Biochemist: The target is a YARHG domain-containing protein from an unclassified Bacillus, possibly just one domain of it: MFDYIESTNSYLLPHSDVIKLSESELTSFNIDELRLARNEIFARNGYVFKSDDLESYFAEKTWYYPDPYYDGSLNNVEEYNVKLIENLEELY

The starting binder is an antibody Fv: VH: EVQLVQSGAEVKKPGASVKVSCKASGYTFTDYYFHWVRQAPGQGLEWMGRIDFDFGTPNYAQKFQGRVTMTRDTSISTAYMELSRLRSDDTAVYYCARRQLVYWGQGTLVTVSS VL: QSVLTQPPSVSEAPRQRVTISCSGSSSNDDLVFFHWYQQLPGKAPKLLIYYPGQRAAGVSDRFSGSKSGTSASLAISGLQSEDEADYYCAAFDLDLNVWVFGGGTKLTVL

The two are predicted to dock like this:
Amino acid sequence: MFDYIESTNSYLLPHSDVIKLSESELTSFNIDELRLARNEIFARNGYVFKSDDLESYFAEKTWYYPDPYYDGSLNNVEEYNVKLIENLEELY
Amino acid sequence: EVQLVQSGAEVKKPGASVKVSCKASGYTFTDYYFHWVRQAPGQGLEWMGRIDFDFGTPNYAQKFQGRVTMTRDTSISTAYMELSRLRSDDTAVYYCARRQLVYWGQGTLVTVSS
Amino acid sequence: QSVLTQPPSVSEAPRQRVTISCSGSSSNDDLVFFHWYQQLPGKAPKLLIYYPGQRAAGVSDRFSGSKSGTSASLAISGLQSEDEADYYCAAFDLDLNVWVFGGGTKLTVL
């Protein structure tokens, strides 16, 4: 078991780029956390945010490296996870 | 209180088109989808597709691809479903729904008679 | 395309418990958000249960839902004559990006 450093540098969904999530893993997330978690999948790839709140949130993360050439494309696992989260957000 | 109010019943001939409307009222919108579901007489429920209300991007069930068009007018909180090249087996009650099919309209009977 | 299989009919005596199943095919691991609807004769469908097994507002606690893998179950306890209806499950197929309805189950209270 690894000890993780608790900080503003942590991921909400540490494996969202390699493991398909289950709906049960998301049941504890509120609407704001779901929005952040979905956008974190894009932030891992360097997405440049226009929303001030998203830009501020991800700018604090040491793993976030904005890439203005990133076109928003996702791998198959990331696409699955974005669809899952996006559709769960619809309930709110 | 969420309400979805649909347009009235329609009678059409084979080969025609029908356009059904669905107006949402009584709550703050989530920014996601209007869904369309139909039910032929004596049959089960059939999902037709959905439209992203903010971006206007539709996603259609394969069965209806090429015959269905879903649109919306955000200024009046209204979604539309148009089904073309109608056949007698398109006779059904057409429902709109929102929030993962949680809220449903009252249904619109479309009768296609030859 | 995805298929959700329900028994065509079930029956049970008043005040007893019935379970209605809803099964995805073994090859479809991407079914999520199982919902259950009651449809009384001549009426629009009414939501009973939505993900993650929550009862819709105003629905009696006699109705409960559960999920295991790609299968879901609706349980109705304390059966009453007014529970006679058609019951539909629905789920979202994340791979195909579509909602799917089961074929429906007619409940008879004998």
């Amino acid at each position: 078991m690894f000890d993780y450093i608790e900080s503003t540098n942590s991921y909400l969904l540490p494996h969202s780029d390699v493991i398909k999530l289950s709906e049960s893993e998301l049941t504890s997330f509120n609407i704001d956390e779901l929005r952040l978690a979905r956008n974190e999948i894009f932030a891992r790839n360097g997405y440049v945010f226009k929303s001030d709140d998203l830009e501020s949130y991800f700018a604090e993360k040491t793993w976030y490296y904005p890439d203005p050439y990133y076109d928003g494309s996702l791998n198959n696992v990331e696409e699955y996870n974005v669809k899952l989260i996006e559709n769960l957000e619809e309930l709110y | 209180e969420v309400q979805l109010v649909q347009s009235g019943a329609e009678v059409k001939k084979p080969g025609a088109s029908v356009k059904v409307s669905c107006k949402a009222s009584g709550y703050t919108f989530t920014d996601y989808y209007f869904h369309w579901v139909r039910q032929a007489p004596g049959q089960g429920l059939e999902w037709m597709g959905r439209i992203d209300f903010d971006f206007g991007t539709p996603n259609y069930a394969q069965k209806f691809q090429g015959r269905v068009t879903m649109t919306r007018d955000t200024s009046i909180s209204t979604a539309y479903m148009e089904l073309s090249r109608l056949r007698s087996d398109d006779t059904a009650v057409y429902y709109c729904a929102r929030r993962q099919l949680v809220y449903w309209g009252q249904g619109t009977l479309v009768t296609v008679s030859s | 395309q995805s298929v959700l299989t329900q028994p065509p009919s079930v029956s049970e005596a008043p005040r007893q418990r019935v379970t209605i199943s809803c099964s995805g095919s073994s090859s479809n691991d991407d079914l999520v958000f199982f919902h259950w609807y009651q449809q009384l004769p001549g009426k629009a469908p009414k939501l009973l249960i939505y993900y993650p097994g929550q009862r819709a507002a105003g629905v009696s606690d006699r109705f409960s839902g559960s999920k295991s893998g790609t299968s879901a179950s609706l349980a109705i306890s304390g059966l009453q004559s007014e529970d006679e209806a058609d019951y539909y499950c629905a789920a979202f197929d994340l791979d195909l990006n579509v909602w799917v309805f089961g074929g429906g189950t007619k409940l008879t209270v004998l």

Where does it sit?

Structural biologist: On a mostly helical surface. VL meets target Glu23, Ser24 and Thr27 and residues from Tyr80 to Leu91, while VH covers Asn87 and Glu89 to Tyr92. Antibody residues carry a VH or VL label and are numbered sequentially along each chain; unlabelled residues are the target's. All the structures and binding changes here are computed, with nothing measured in a lab.

Biochemist: Each design alters the best so far, the template. What does VL Phe92Tyr do?

Structural biologist: Predicted binding is far weaker. VL Phe92 rests against target Asn87, and with tyrosine the antibody cannot be placed reliably. There may be no room for the added hydroxyl, but that is an inference. Phenylalanine stays.

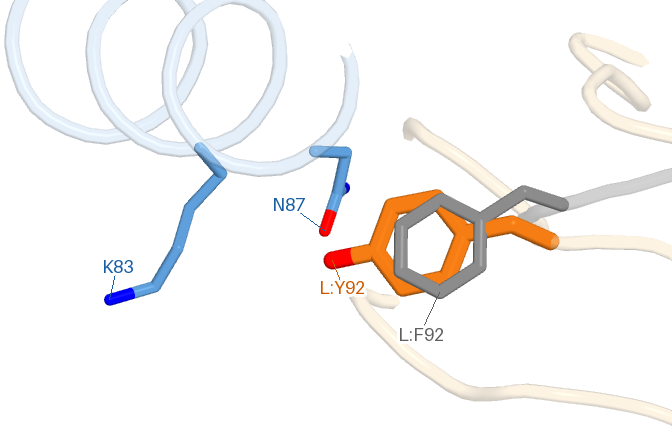
VL Phe92Tyr, with the old side chain gray, the new one orange, and target Lys83 and Asn87 blue. Dashes in these pictures mark polar contacts in a single prediction; a bond that most other predictions lack is treated as absent in the text.

Biochemist: What about VL Asn97Asp?

Structural biologist: It strengthens predicted binding and becomes the template. The asparagine only grazes target Asn87, and the aspartate grazes both Asn87 and Lys83. A negative charge near that lysine plausibly helps. Elsewhere, VH Gln100 gains a hydrogen bond to Asn87 and VL Phe33 reaches Leu91, although VH His35 and VH Gln100 lose hydrogen bonds to Glu90.

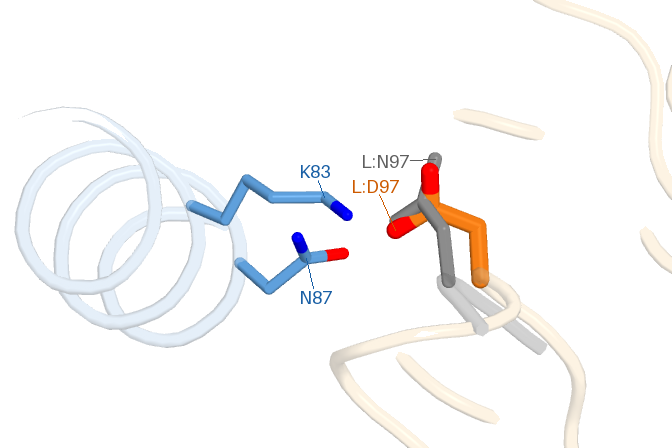
VL Asn97Asp beside target Lys83 and Asn87.

Biochemist: And VH Arg99Lys, in CDR-H3?

Structural biologist: Binding is predicted to be weaker, so arginine stays. Both side chains lie against target Leu91, but only arginine hydrogen bonds to its backbone. Neighbouring VH Gln100 also loses its bond to the Asn87 backbone. Positive charge alone seems insufficient without the reach and geometry of the guanidinium group.

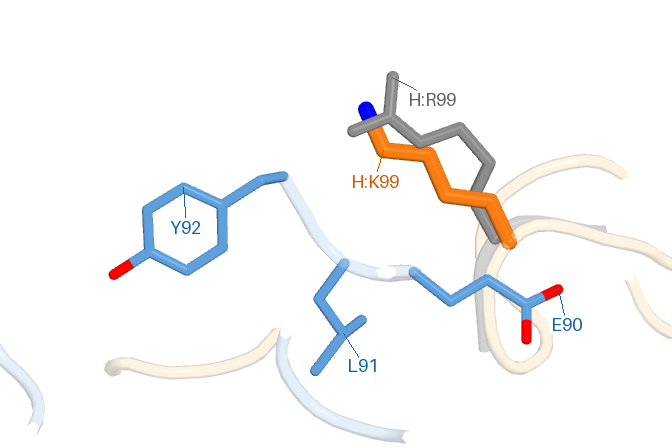
VH Arg99Lys with target Glu90, Leu91 and Tyr92.

Biochemist: How does VL Pro52His fare?

Structural biologist: Predicted binding is much weaker, and the mutation is dropped. This CDR-L2 proline makes only glancing contact with target Thr27. Histidine yields no dependable arrangement of the complex, so I can only suggest that its polar aromatic ring fits poorly there.

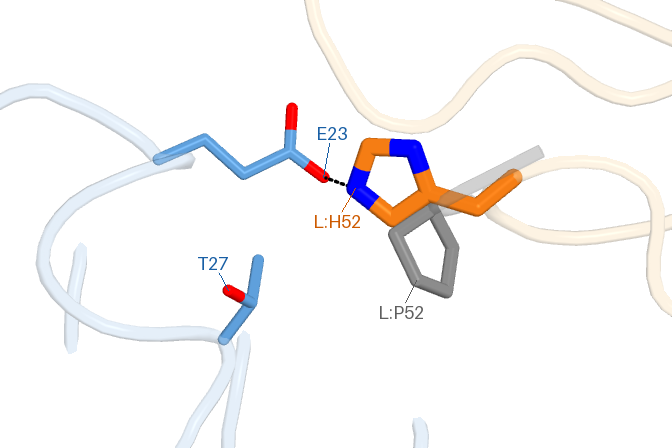
VL Pro52His near target Glu23 and Thr27.

Biochemist: What happens next door, with VL Tyr51Gln?

Structural biologist: Predicted binding is about the same, so the template keeps tyrosine. It contacts target Glu23, Leu88 and Leu91 and hydrogen bonds to the Glu23 backbone, whereas glutamine retains only Leu91. Gains elsewhere may compensate: the two VH hydrogen bonds to Glu90 return, and VL Asp30 forms a salt bridge with target Lys20.

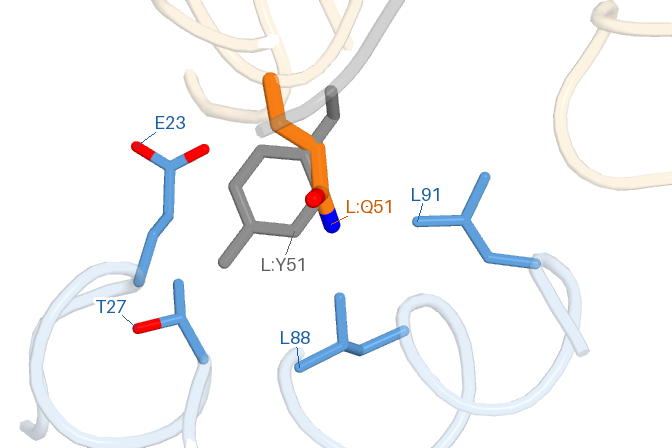
VL Tyr51Gln among target Glu23, Thr27, Leu88 and Leu91.

Biochemist: And VL Leu94Phe, in CDR-L3?

Structural biologist: That design has far weaker predicted binding and is set aside. The leucine nestles against target Tyr80, Lys83 and Leu84, and its backbone hydrogen bonds to Lys83. With phenylalanine, no trustworthy complex emerges. A rigid ring may be too bulky for this patch of helix, despite being hydrophobic.

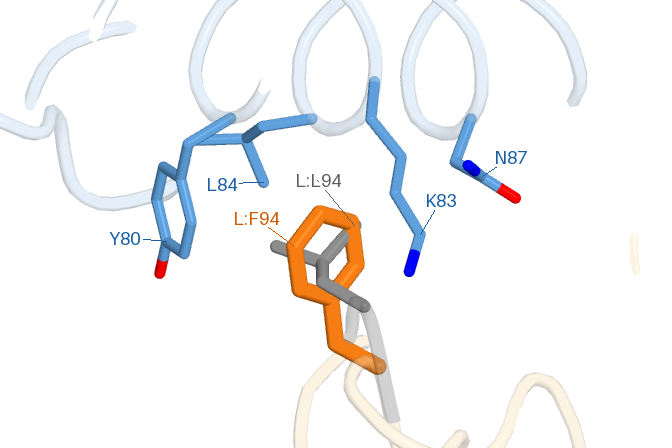
VL Leu94Phe facing target Tyr80, Lys83, Leu84 and Asn87.

Biochemist: What does VL Val32Asn do?

Structural biologist: It weakens predicted binding, so valine remains. Valine sits against target Glu23, which the more polar asparagine hardly reaches. Across the interface, VH Tyr32 gains hydrogen bonds to target Arg38 and Glu89, but VH Arg50 and VH Gln100 each lose one to Asn87, and VH Tyr33 leaves Glu90. This suggests that the valine helps set how the whole Fv sits.

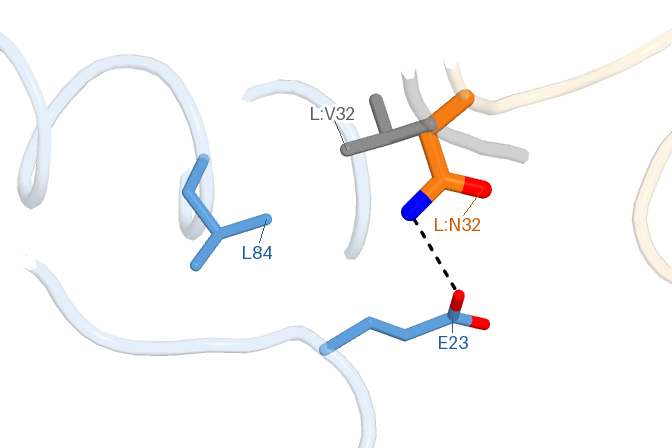
VL Val32Asn with target Glu23 and Leu84.

Biochemist: And its neighbour, VL Leu31Arg?

Structural biologist: Weaker binding is predicted, and the template is unchanged. Leucine just brushes target Glu23. Arginine could in principle pair with that acid, yet it finds no lasting target contact. So small a contact change does not really explain the result.

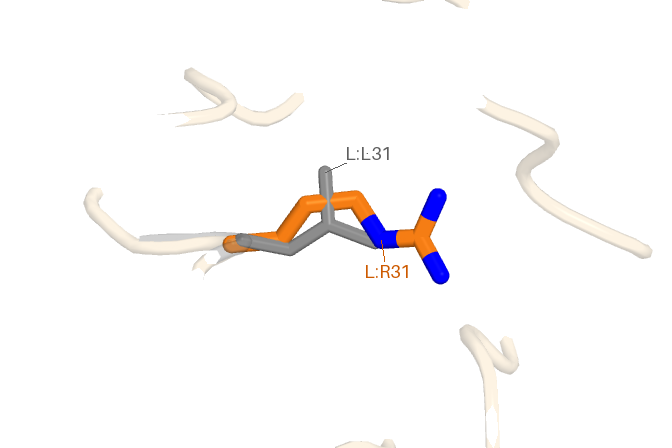
VL Leu31Arg, with no target residue close enough to be drawn.

Biochemist: How about VH Arg99Phe?

Structural biologist: Predicted binding becomes far weaker, so arginine is retained. The variant has no reliable placement to inspect. Phenylalanine's side chain cannot donate arginine's hydrogen bond to the target Leu91 backbone, and its ring may also crowd the site.

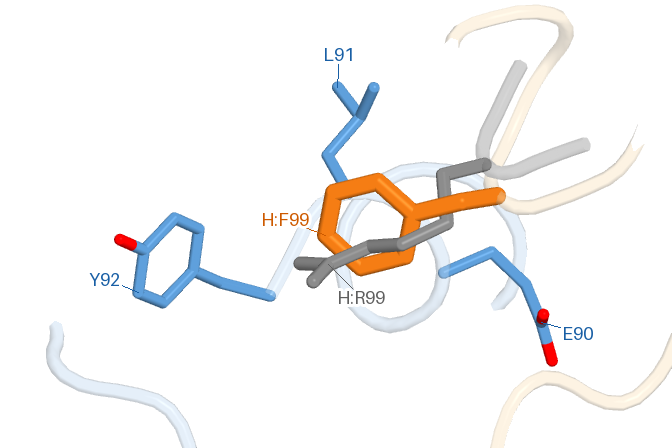
VH Arg99Phe beside target Glu90, Leu91 and Tyr92.

Biochemist: What comes of VL Leu94Ala?

Structural biologist: Essentially no change in predicted binding, and leucine stays. Alanine keeps the contact with target Tyr80 but gives up Lys83 and Leu84. Other contacts shift: VH Tyr33 gains a hydrogen bond to target Glu86, while bonds to the Asn87 and Glu23 backbones are lost. Leucine's full bulk appears dispensable, perhaps because the interface can resettle around a smaller residue.

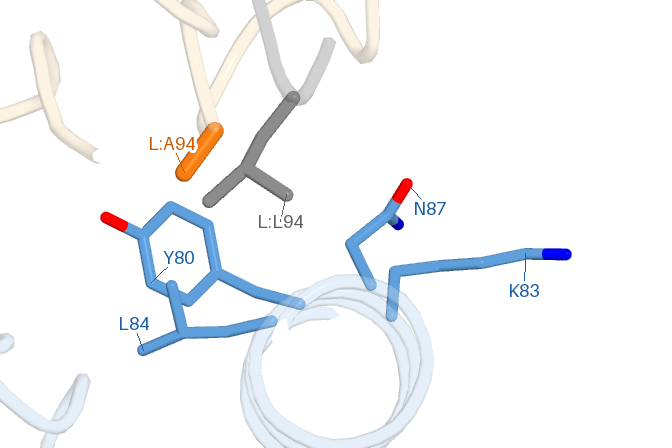
VL Leu94Ala with target Tyr80, Lys83, Leu84 and Asn87.

Biochemist: And VL Leu94Glu?

Structural biologist: It is predicted to bind far more weakly and is not kept. Where leucine lies across target Tyr80, Lys83 and Leu84, glutamate gives no credible complex. Partly burying a carboxylate beside the tyrosine and leucine probably costs more than pairing with the lysine could repay.

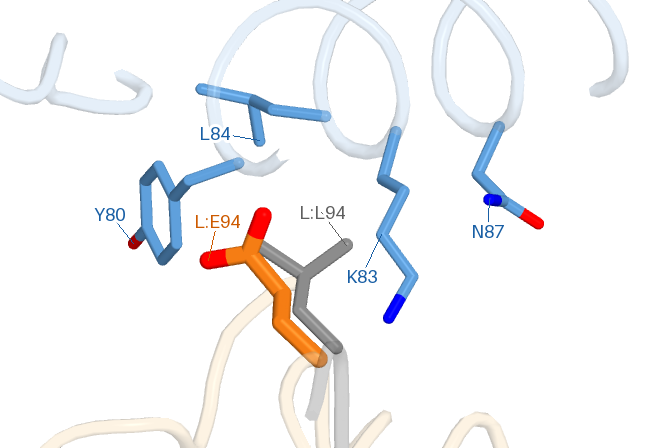
VL Leu94Glu laid onto the template's pose, with target Tyr80, Lys83, Leu84 and Asn87.

Biochemist: What about VH Arg99Val?

Structural biologist: Predicted binding is weaker, and arginine again stays. Like lysine, valine still touches target Leu91 but lacks the hydrogen bond to its backbone. That two such different side chains share this loss points to the bond as arginine's likely contribution.

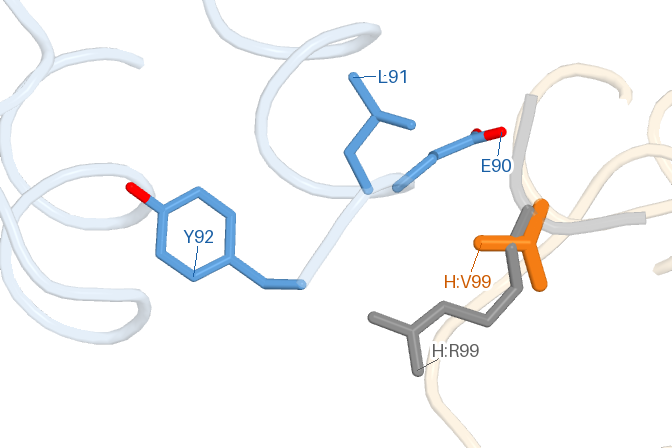
VH Arg99Val near target Glu90, Leu91 and Tyr92.

Biochemist: How does VL Pro52Leu fare?

Structural biologist: Predicted binding is stronger, and the mutation joins VL Asn97Asp in the template. Proline scarcely reaches target Thr27, whereas leucine packs against both Thr27 and Glu23, though VL Tyr51 loses its hydrogen bond to the Glu23 backbone. An aliphatic side chain can probably mould to the nonpolar parts of those residues in a way that histidine cannot.

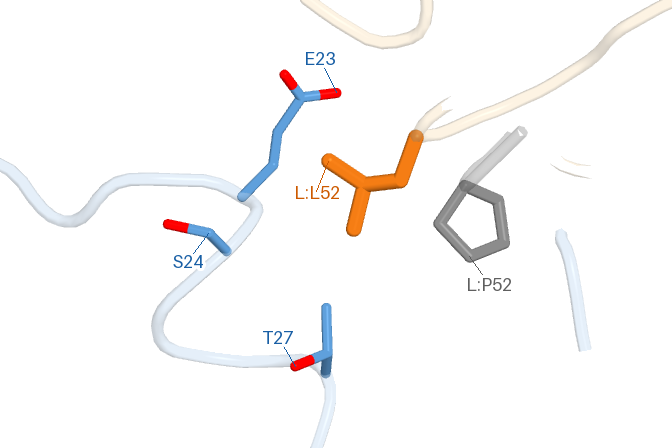
VL Pro52Leu with target Glu23, Ser24 and Thr27.

Biochemist: And from there, VL Leu52Ile?

Structural biologist: Predicted binding holds about level, so leucine remains. Isoleucine covers the same target Glu23 and Thr27, and VL Tyr51 picks up a contact with Thr27. The position seems to accept either branching pattern at this size.

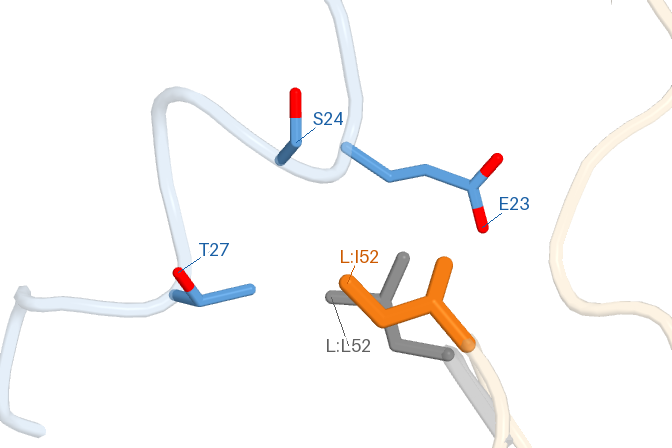
VL Leu52Ile beside target Glu23, Ser24 and Thr27.

Biochemist: What does VL Leu94Tyr do?

Structural biologist: It makes predicted binding much weaker and is discarded. Leucine's fit against target Tyr80, Lys83 and Leu84 gives way to an uncertain placement. Since phenylalanine behaves likewise and alanine is tolerated, I infer that there is too little room for an aromatic ring.

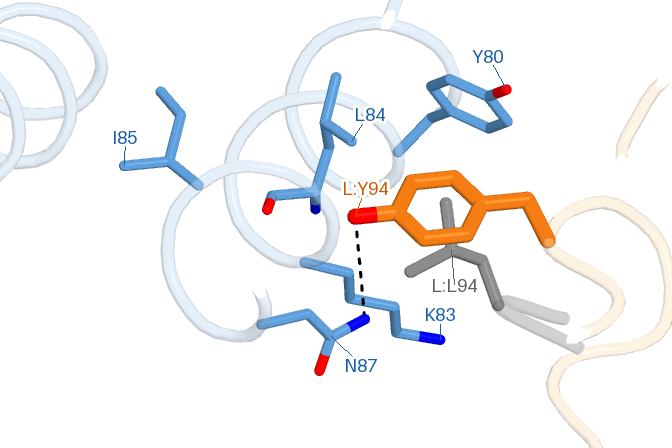
VL Leu94Tyr facing target Tyr80, Lys83, Leu84, Ile85 and Asn87.

Biochemist: And VH Tyr32Asn, in CDR-H1?

Structural biologist: Stronger binding is predicted, and this design becomes the template. Tyrosine leans on target Glu90 and hydrogen bonds to it through its own backbone. Asparagine keeps the bond and loses the packing, so these contacts do not explain the gain. A small polar residue may simply sit more comfortably beside the acid.

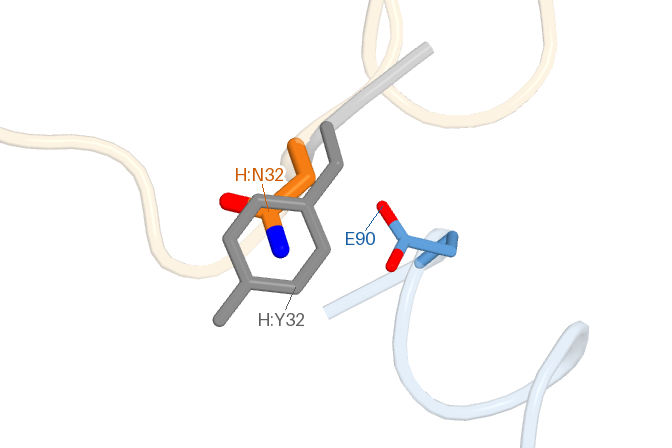
VH Tyr32Asn next to target Glu90.

Biochemist: Which design is best overall?

Structural biologist: The one combining VL Pro52Leu/Asn97Asp with VH Tyr32Asn: VH: EVQLVQSGAEVKKPGASVKVSCKASGYTFTDNYFHWVRQAPGQGLEWMGRIDFDFGTPNYAQKFQGRVTMTRDTSISTAYMELSRLRSDDTAVYYCARRQLVYWGQGTLVTVSS VL: QSVLTQPPSVSEAPRQRVTISCSGSSSNDDLVFFHWYQQLPGKAPKLLIYYLGQRAAGVSDRFSGSKSGTSASLAISGLQSEDEADYYCAAFDLDLDVWVFGGGTKLTVL

Its predicted binding is far stronger than the starting antibody's, and its interface is modelled with confidence. In this complex, VL Asp97 forms a salt bridge with target Lys83, and VL Leu52 spans target Glu23, Ser24 and Thr27.

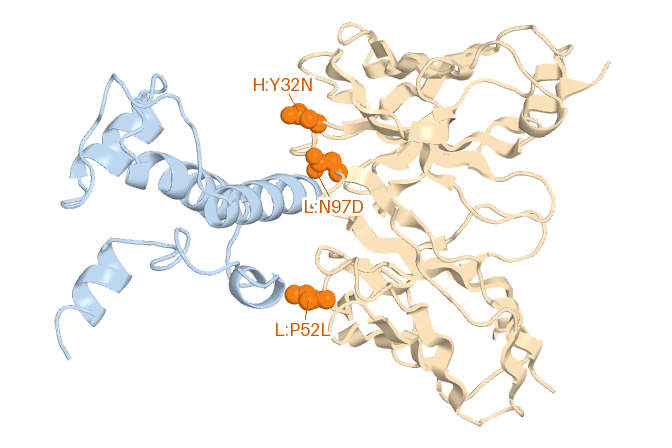
The whole final complex, with the target pale blue, the binder pale orange and the side chains that differ from the start as orange spheres.

Biochemist: So what does this target want from a binder?

Structural biologist: The predictions favor hydrophobic packing on its helices, bordered by well-placed polar contacts. VL Phe33 spans target Glu23, Leu84, Asn87, Leu88 and Leu91. VH Arg50 and VH Gln100 hydrogen bond to Asn87, and VL Lys67 pairs with Glu23. None of those four antibody positions is varied, so their importance is inferred from contacts alone.

Among the varied positions, the predictions favor arginine at VH 99 to reach the target Leu91 backbone, phenylalanine at VL 92 against Asn87, and aspartate at VL 97 near Lys83. Around target Glu23 and Thr27, they favor aliphatic residues: leucine or isoleucine at VL 52, valine at VL 32 and leucine at VL 31. Asparagine is preferred to tyrosine at VH 32. There is some latitude at VL 51, which accepts tyrosine or glutamine, and at VL 94, which accepts leucine or alanine.

They argue most strongly against phenylalanine, tyrosine or glutamate at VL 94, tyrosine at VL 92, histidine at VL 52 and phenylalanine at VH 99. They also disfavor lysine or valine at VH 99, asparagine at VL 32 and arginine at VL 31. An opposite charge nearby is not enough to justify a charged residue: beside the same target Lys83, an acid strengthens predicted binding at VL 97 and greatly weakens it at VL 94.